# Interface mutations in a minibinder against a Parasutterella DUF2513 protein

The starting design was a 66-residue minibinder modelled with its fourth strand paired to a strand of the target, a DUF2513 domain-containing protein from Parasutterella.

Target sequence: MKMDWKIIRGLLEKFEDESISDYLSTVGALPDSVQLENFDTRENLKSEAKAQEKLIFGHLLLCLDGEFVEGLQIKTGTNFDYSYGLCSPRLTLRGHELLEKLKNRTVWEKVKSGAASLGVPLTVETISAIATKVINDL

Starting design: DKFIIESEYKGYKIIFDVEKIEEDHYRVKFEAYDPNKPYKFYMEISSLDDLLKKAEELFDEFKENQ

Predicted structure:
């Protein structure tokens, strides 16, 4: 799965504004009206919903691995791809710091171009190092 | 086809919100109420016969990692 920093930012924002619990309850859900569609349309919509679920939960697992968020646990490897538990879901200090870098459009654009120029991947470590340099050069 | 089930586990009041998606597929949200703060869970199961067992496993694993 390819990391999408816009998805990461959106997830961190949902932890920050406390909407993550409501948001996750909608991921992979289909409206009741889907049952009125023909078989091929229903199967396409189910496939798209499953792909969204995999994309969102894949990025949530990255947020957990990076220690940007807490109060969430995801369980995988069941008959269905994802189960989860929530208790006071919130950003860590590390998550707040990353989100601030991602929200600053000028800093973020310079981080992306700096990483491309150096030929380095966008990781938590490279974003932090490049953003620090960008902020210091302002 | 949605319904509510109430139960209890380890002193927590548990409320299940169950939605049948199709045969052999249920979406389950449940909340475990503690005097201090609620816990919220989500899982998908193939049979309601497994509801309590799988919910208790998910709850216990979450609590163990707190």
């Amino acid at each position: 799965m390819k990391m999408d920093w816009k998805i990461i930012r959106g997830l961190l924002e949902k932890f920050e504004d406390e909407s993550i619990s409501d948001y996750l309850s909608t991921v992979g859900a289909l409206p009741d009206s889907v049952q009125l569609e023909n078989f091929d349309t229903r199967e396409n919509l189910k496939s798209e919903a499953k792909a969204q679920e995999k994309l969102i939960f894949g990025h949530l697992l990255l947020c957990l691995d990076g220690e940007f968020v807490e109060g969430l646990q995801i369980k995988t490897g069941t008959n269905f791809d994802y189960s989860y538990g929530l208790c006071s879901p919130r950003l860590t200090l590390r998550g707040h710091e990353l989100l601030e870098k991602l929200k600053n459009r000028t800093v973020w654009e310079k981080v992306k171009s700096g990483a491309a120029s150096l030929g380095v991947p966008l990781t938590v470590e490279t974003i932090s190092a490049i953003a620090t340099k960008v902020i210091n050069d302002l | 086809d949605k319904f509510i089930i109430e139960s209890e586990y380890k002193g927590y009041k548990i409320i299940f919100d169950v939605e049948k998606i199709e045969e052999d597929h249920y979406r389950v949200k449940f909340e475990a109420y503690d005097p201090n703060k609620p816990y919220k869970f989500y899982m998908e199961i193939s049979s309601l016969d497994d509801l309590l067992k799988k919910a208790e496993e998910l709850f216990d694993e979450f609590k163990e990692n707190q």

Binder K40 and Y42 formed backbone hydrogen bonds with target L86 and Y84. Alongside, L58, E61, F62 and N65 of the binder helix covered a target surface that included Q73, K75, S83 and G85. All structures and binding effects here were computed, and only experiments could confirm them.

## The paired strand and its flanks

The first mutant was Y42D+E61D. Binder Y42 had rested against target Y84, while E61 had formed a salt bridge with target K75. Predicted binding was greatly reduced, and the binder could not be placed reliably. Lost aromatic packing or a shorter reach toward the lysine could have been responsible.

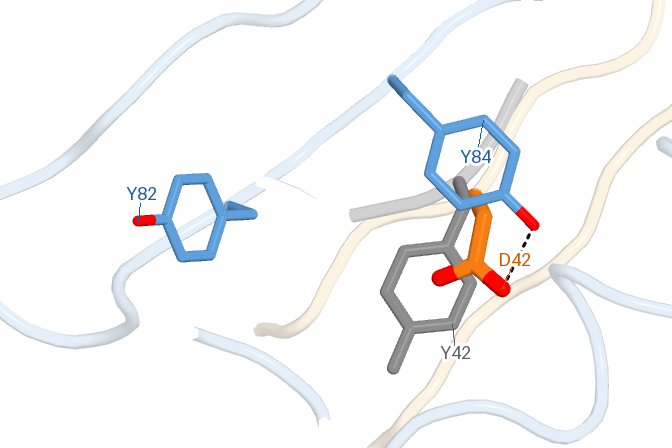
Y42D near target Y82 and Y84, with the old side chain gray, the new one orange and target residues blue. Only one of the repeated predictions is pictured each time, with dashes for its possible hydrogen bonds; the text counts only contacts that most of the models share.

R27W replaced a strand 3 arginine that lay against target loop residue A29. It ranked far below the starting design. No dependable binding mode emerged, possibly because a bulky, hydrophobic indole fitted poorly beside the loop.

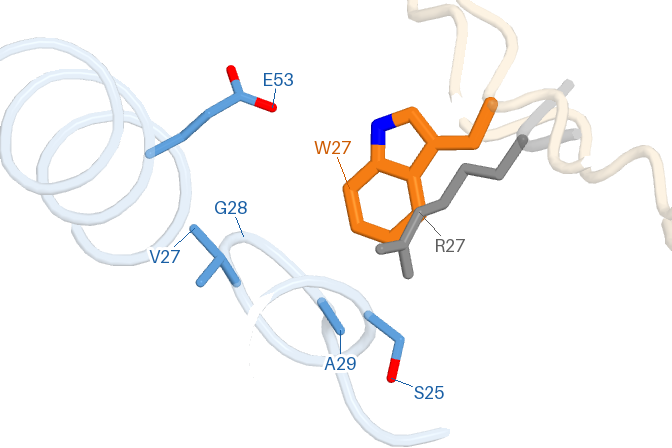
R27W with target S25, V27, G28, A29 and E53.

On the same strand, K29R altered a lysine touching target S25. Predicted binding was essentially unchanged, so the starting design remained the current lead. The arginine kept the contact and added a hydrogen bond to that serine's backbone, with no evident benefit.

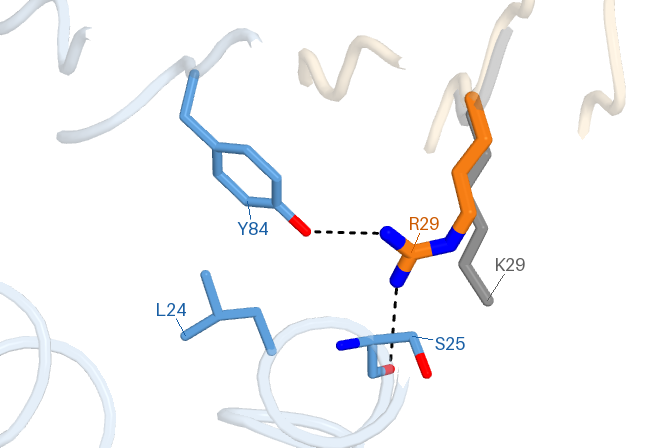
K29R beside target L24, S25 and Y84.

E19Q+F62E changed a strand 2 glutamate near the like-charged target D32 and a helix phenylalanine covering target Q73, G85, L86 and C87. The predicted effect was strongly negative, leaving the geometry of the complex uncertain. Burying a carboxylate in place of the ring was a plausible cause, although this pair alone could not establish it.

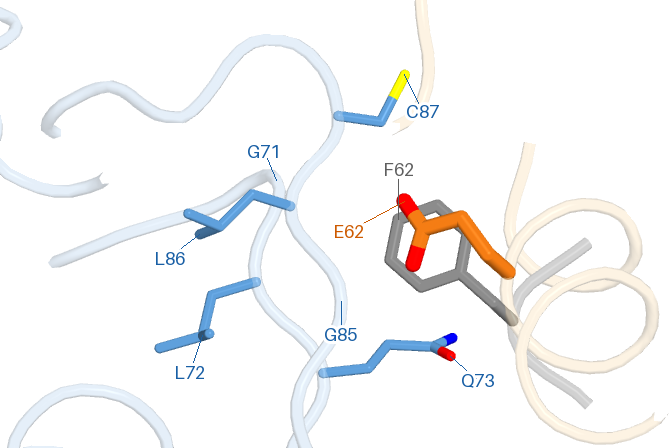
F62E among target Q73, G85, L86 and C87.

Y42F removed the hydroxyl from the binder tyrosine paired with target Y84. Predicted binding improved, and this mutant became the current lead. F42 preserved both the backbone pairing and the packing, while binder R27 gained a hydrogen bond to the backbone of target V27. The ring apparently sufficed, and may have been easier to bury without its polar group.

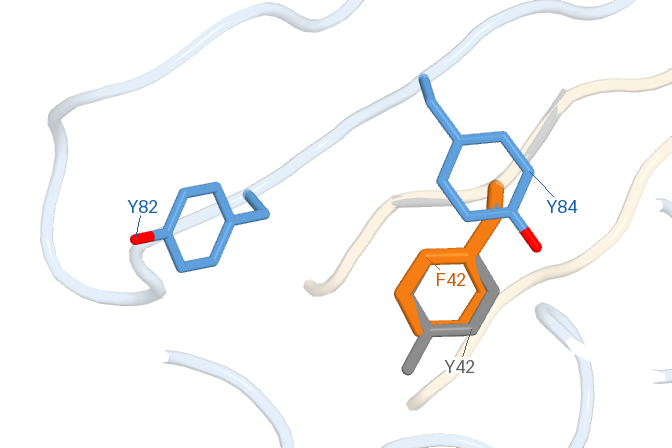
Y42F next to target Y82 and Y84.

## The helix face and the neighbouring sheet

E44R+L58F combined mutations in strand 4 and the helix. In the current lead, E44 touched target F80 and sat near the acidic target E53, and L58 contacted target S83. The mutant ranked higher, and both mutations were carried forward. R44 formed a salt bridge with target E53 and met target D81, while F58 spread across target K75, S83 and Y84. Either charge complementarity or broader packing could have explained the gain.

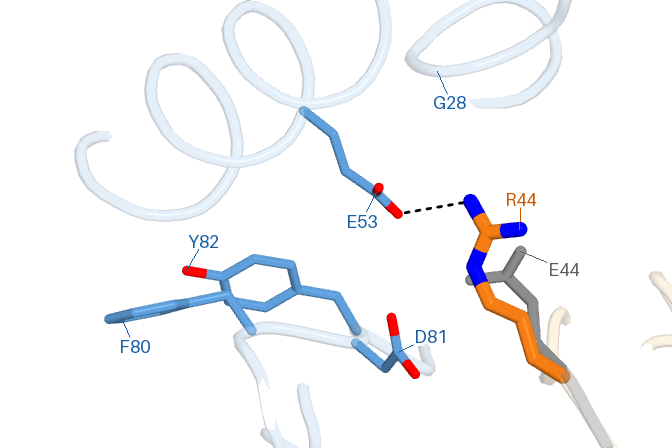
E44R with target E53, F80, D81 and Y82.

R27V put a short, branched side chain where the binder arginine met target A29. Predicted binding was reduced. Valine made no persistent target contact, although binder M43 now reached target S83. The cost could have come from lost packing or from lost polarity beside the loop.

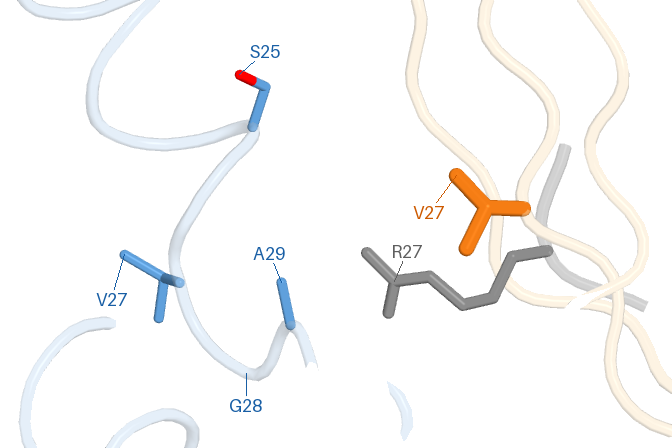
R27V beside target S25, V27, G28 and A29.

Y39W+F58W enlarged two binder aromatics: Y39 on strand 4, against target C87, and F58, against target K75, S83 and Y84. The mutant ranked far lower than the current lead. Both tryptophans kept those contacts, and W58 also touched target G85 and hydrogen-bonded to target Q73. However, binder R27 and E61 lost their packing against target A29 and K75, respectively. The extra bulk may have shifted the binder, though neither mutation was tested alone.

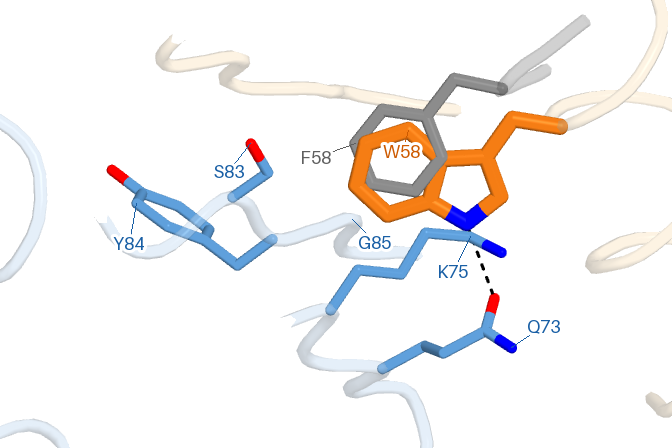
F58W among target Q73, K75, S83, Y84 and G85.

R44E restored the original glutamate in place of the arginine that bridged to target E53. The predicted effect was neutral, and the current lead kept R44. E44 again sat near target E53 and touched target F80; binder H25 also met that ring, and binder R27 regained its bond to target V27. The salt bridge thus appeared dispensable, pointing to L58F as the main source of the earlier gain.

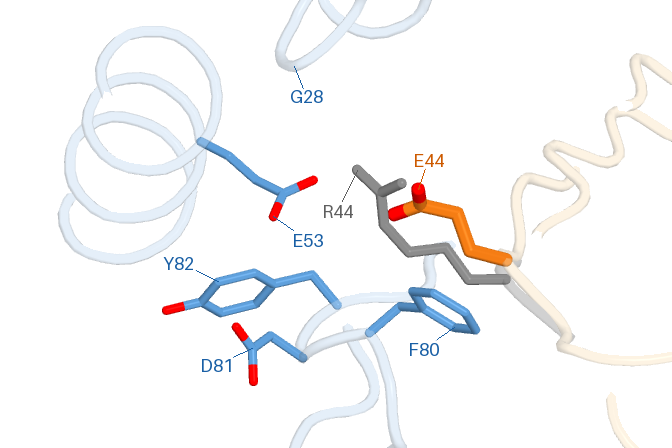
R44E with target E53, F80, D81 and Y82.

K40L altered the strand 4 residue paired with target L86. Predicted binding stayed about the same, and the mutation was not retained. Leucine made the same backbone hydrogen bond, which probably depended little on the side chain.

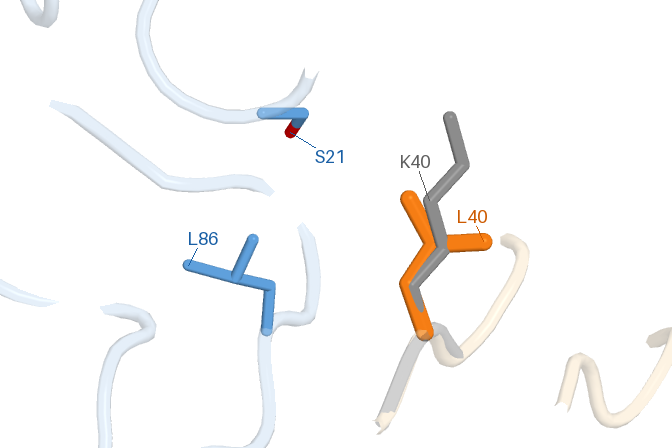
K40L near target S21 and L86.

R44M+E61Y replaced the binder's salt-bridge partners for target E53 and K75; E61 had also hydrogen-bonded to target Q73. The predicted effect was negative. M44 lay against target E53 and Y82 and paired with the latter's backbone, while Y61 kept only the packing against target K75. New contacts from binder E19, I21 and E22 to target L30 or K50 did not compensate. Since the bridge at position 44 had seemed dispensable, losing the polar interactions of E61 was the likelier cause.

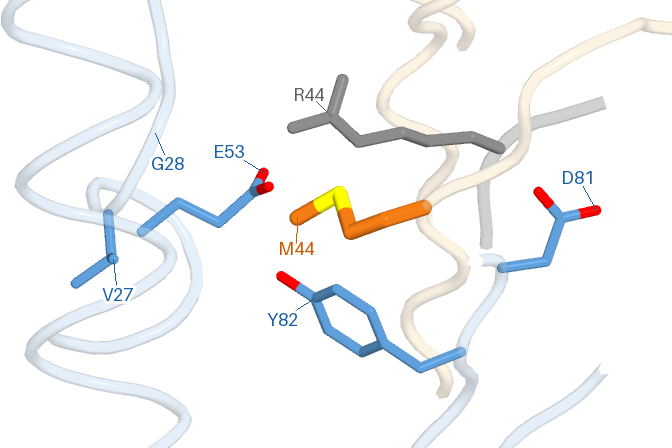
R44M with target V27, G28, E53, D81 and Y82.

R27S introduced a small polar residue where the binder arginine touched target A29. It ranked about level with the current lead and was not adopted. Serine had no lasting target contact, and binder F62 additionally reached target G71. Taken with the tryptophan and valine mutants, this suggested that polarity at position 27 mattered more than contact with the loop.

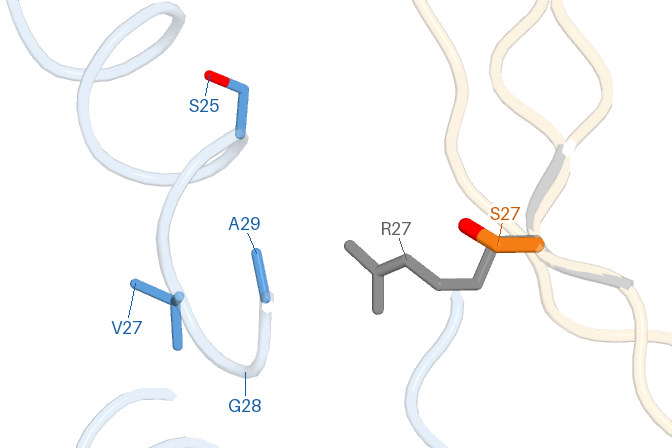
R27S beside target S25, V27, G28 and A29.

## Strand 4 and the interface rim

P38L replaced a strand 4 proline that only grazed target L86 and C87. Predicted binding improved, making this mutant the current lead. Leucine was just as marginal to the interface, so the contacts did not explain the gain. Removing proline, which lacks a backbone NH and restricts the chain, may have allowed a more regular strand.

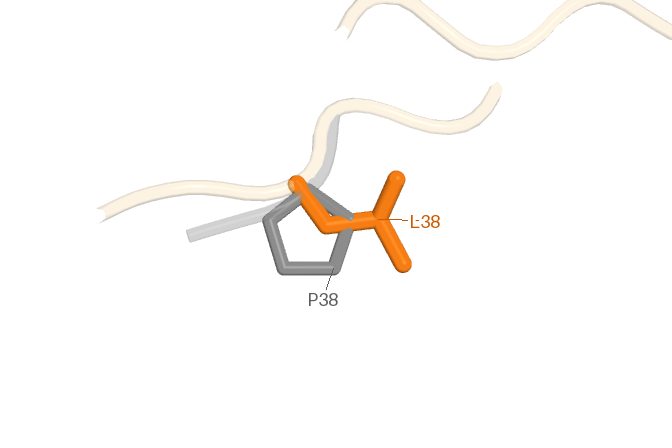
P38L, with no target residue close enough to be drawn.

E19Q+R44E neutralized the binder glutamate near target D32 and reversed the charge facing target E53. Predicted binding showed no clear change, and neither mutation was kept. Q19 hydrogen-bonded to the backbone of target L30, while binder E44 and H25 contacted target F80. Tolerance of E19Q here implicated F62E in the earlier large loss.

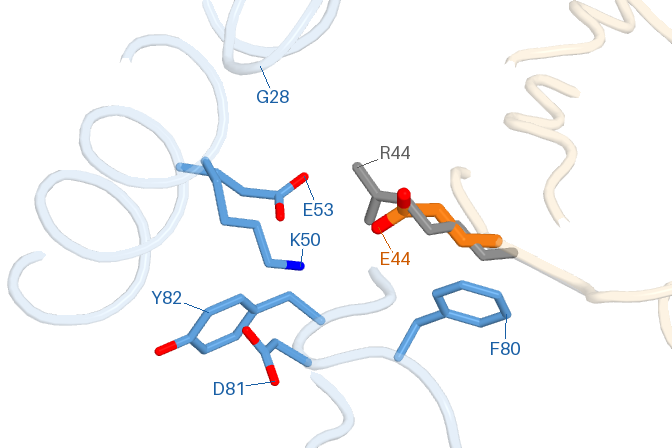
R44E near target K50, E53, F80, D81 and Y82.

F41Q+R44M changed the strand 4 phenylalanine lying over target G85 and the arginine paired with target E53. A large reduction in predicted binding followed. Q41 scarcely reached target Y84 and G85, and M44 again engaged target E53 and Y82. Binder E61 lost its hydrogen bond to target Q73 and its packing against target K75, although binder E22, H25 and R27 gained polar contacts. Glycine leaves room for a ring to lie across the backbone, so losing F41 plausibly left a gap, but methionine's contribution was never isolated.

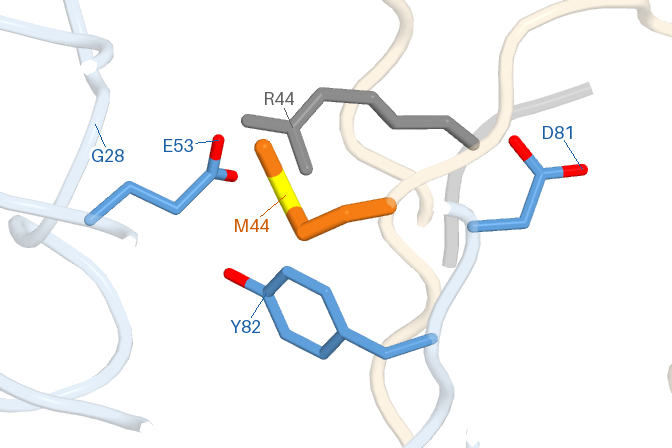
R44M with target G28, E53, D81 and Y82.

K2R exchanged a strand 1 lysine that formed a salt bridge with target D32 in the current lead. The ranking barely moved, and lysine was retained. Arginine made no stable target contact, suggesting that this bridge contributed little.

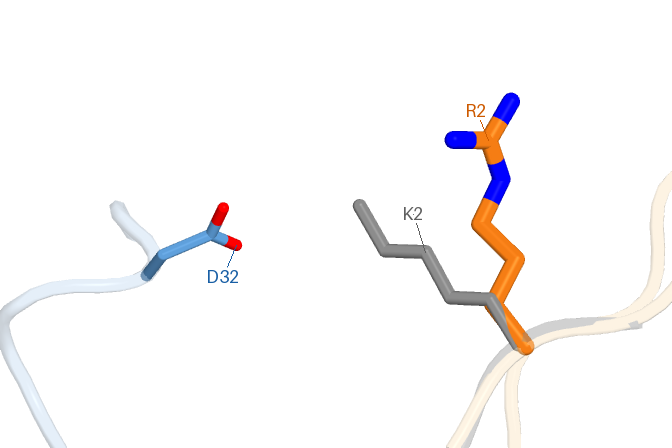
K2R near target D32.

## The interface as a whole

The best design carried P38L+Y42F+E44R+L58F. It ranked far higher than the starting design, and its interface was predicted with confidence.

Final design: DKFIIESEYKGYKIIFDVEKIEEDHYRVKFEAYDPNKLYKFFMRISSLDDLLKKAEEFFDEFKENQ

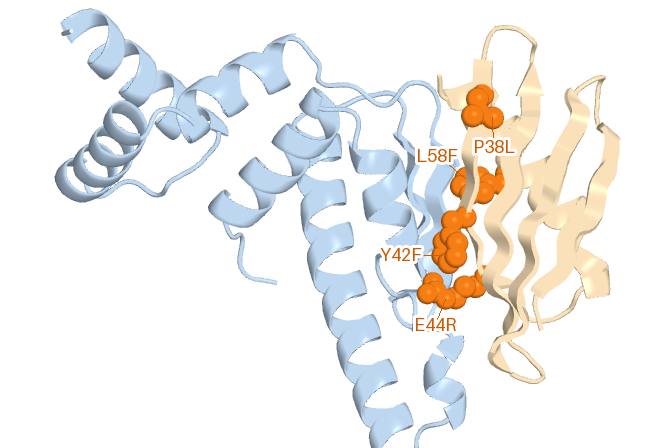
The final complex, with the target pale blue, the binder pale orange and side chains differing from the start as orange spheres.

The predictions favored a binder strand paired through positions 40 and 42 with target L86 and Y84, surrounded by phenylalanines. Binder F42 lay on target Y84, F41 over target G85, F58 across target K75, S83 and Y84, and F62 across target L72, Q73 and G85 to C87. Binder E61 supplied a polar partner for target Q73 and K75. Support for F41, E61 and F62 came only from double mutants. Leucine was preferred to proline at binder position 38, and position 27 suited polar arginine or serine, whereas the salt bridges from positions 2 and 44 appeared optional.

The predictions disfavored hydrophobic residues at binder position 27, along with combinations that made the central aromatics polar, replaced E61 or enlarged positions 39 and 58 to tryptophan. Overall, they favored preserving the strand pairing and well-fitted aromatic packing over adding polar contacts at the rim.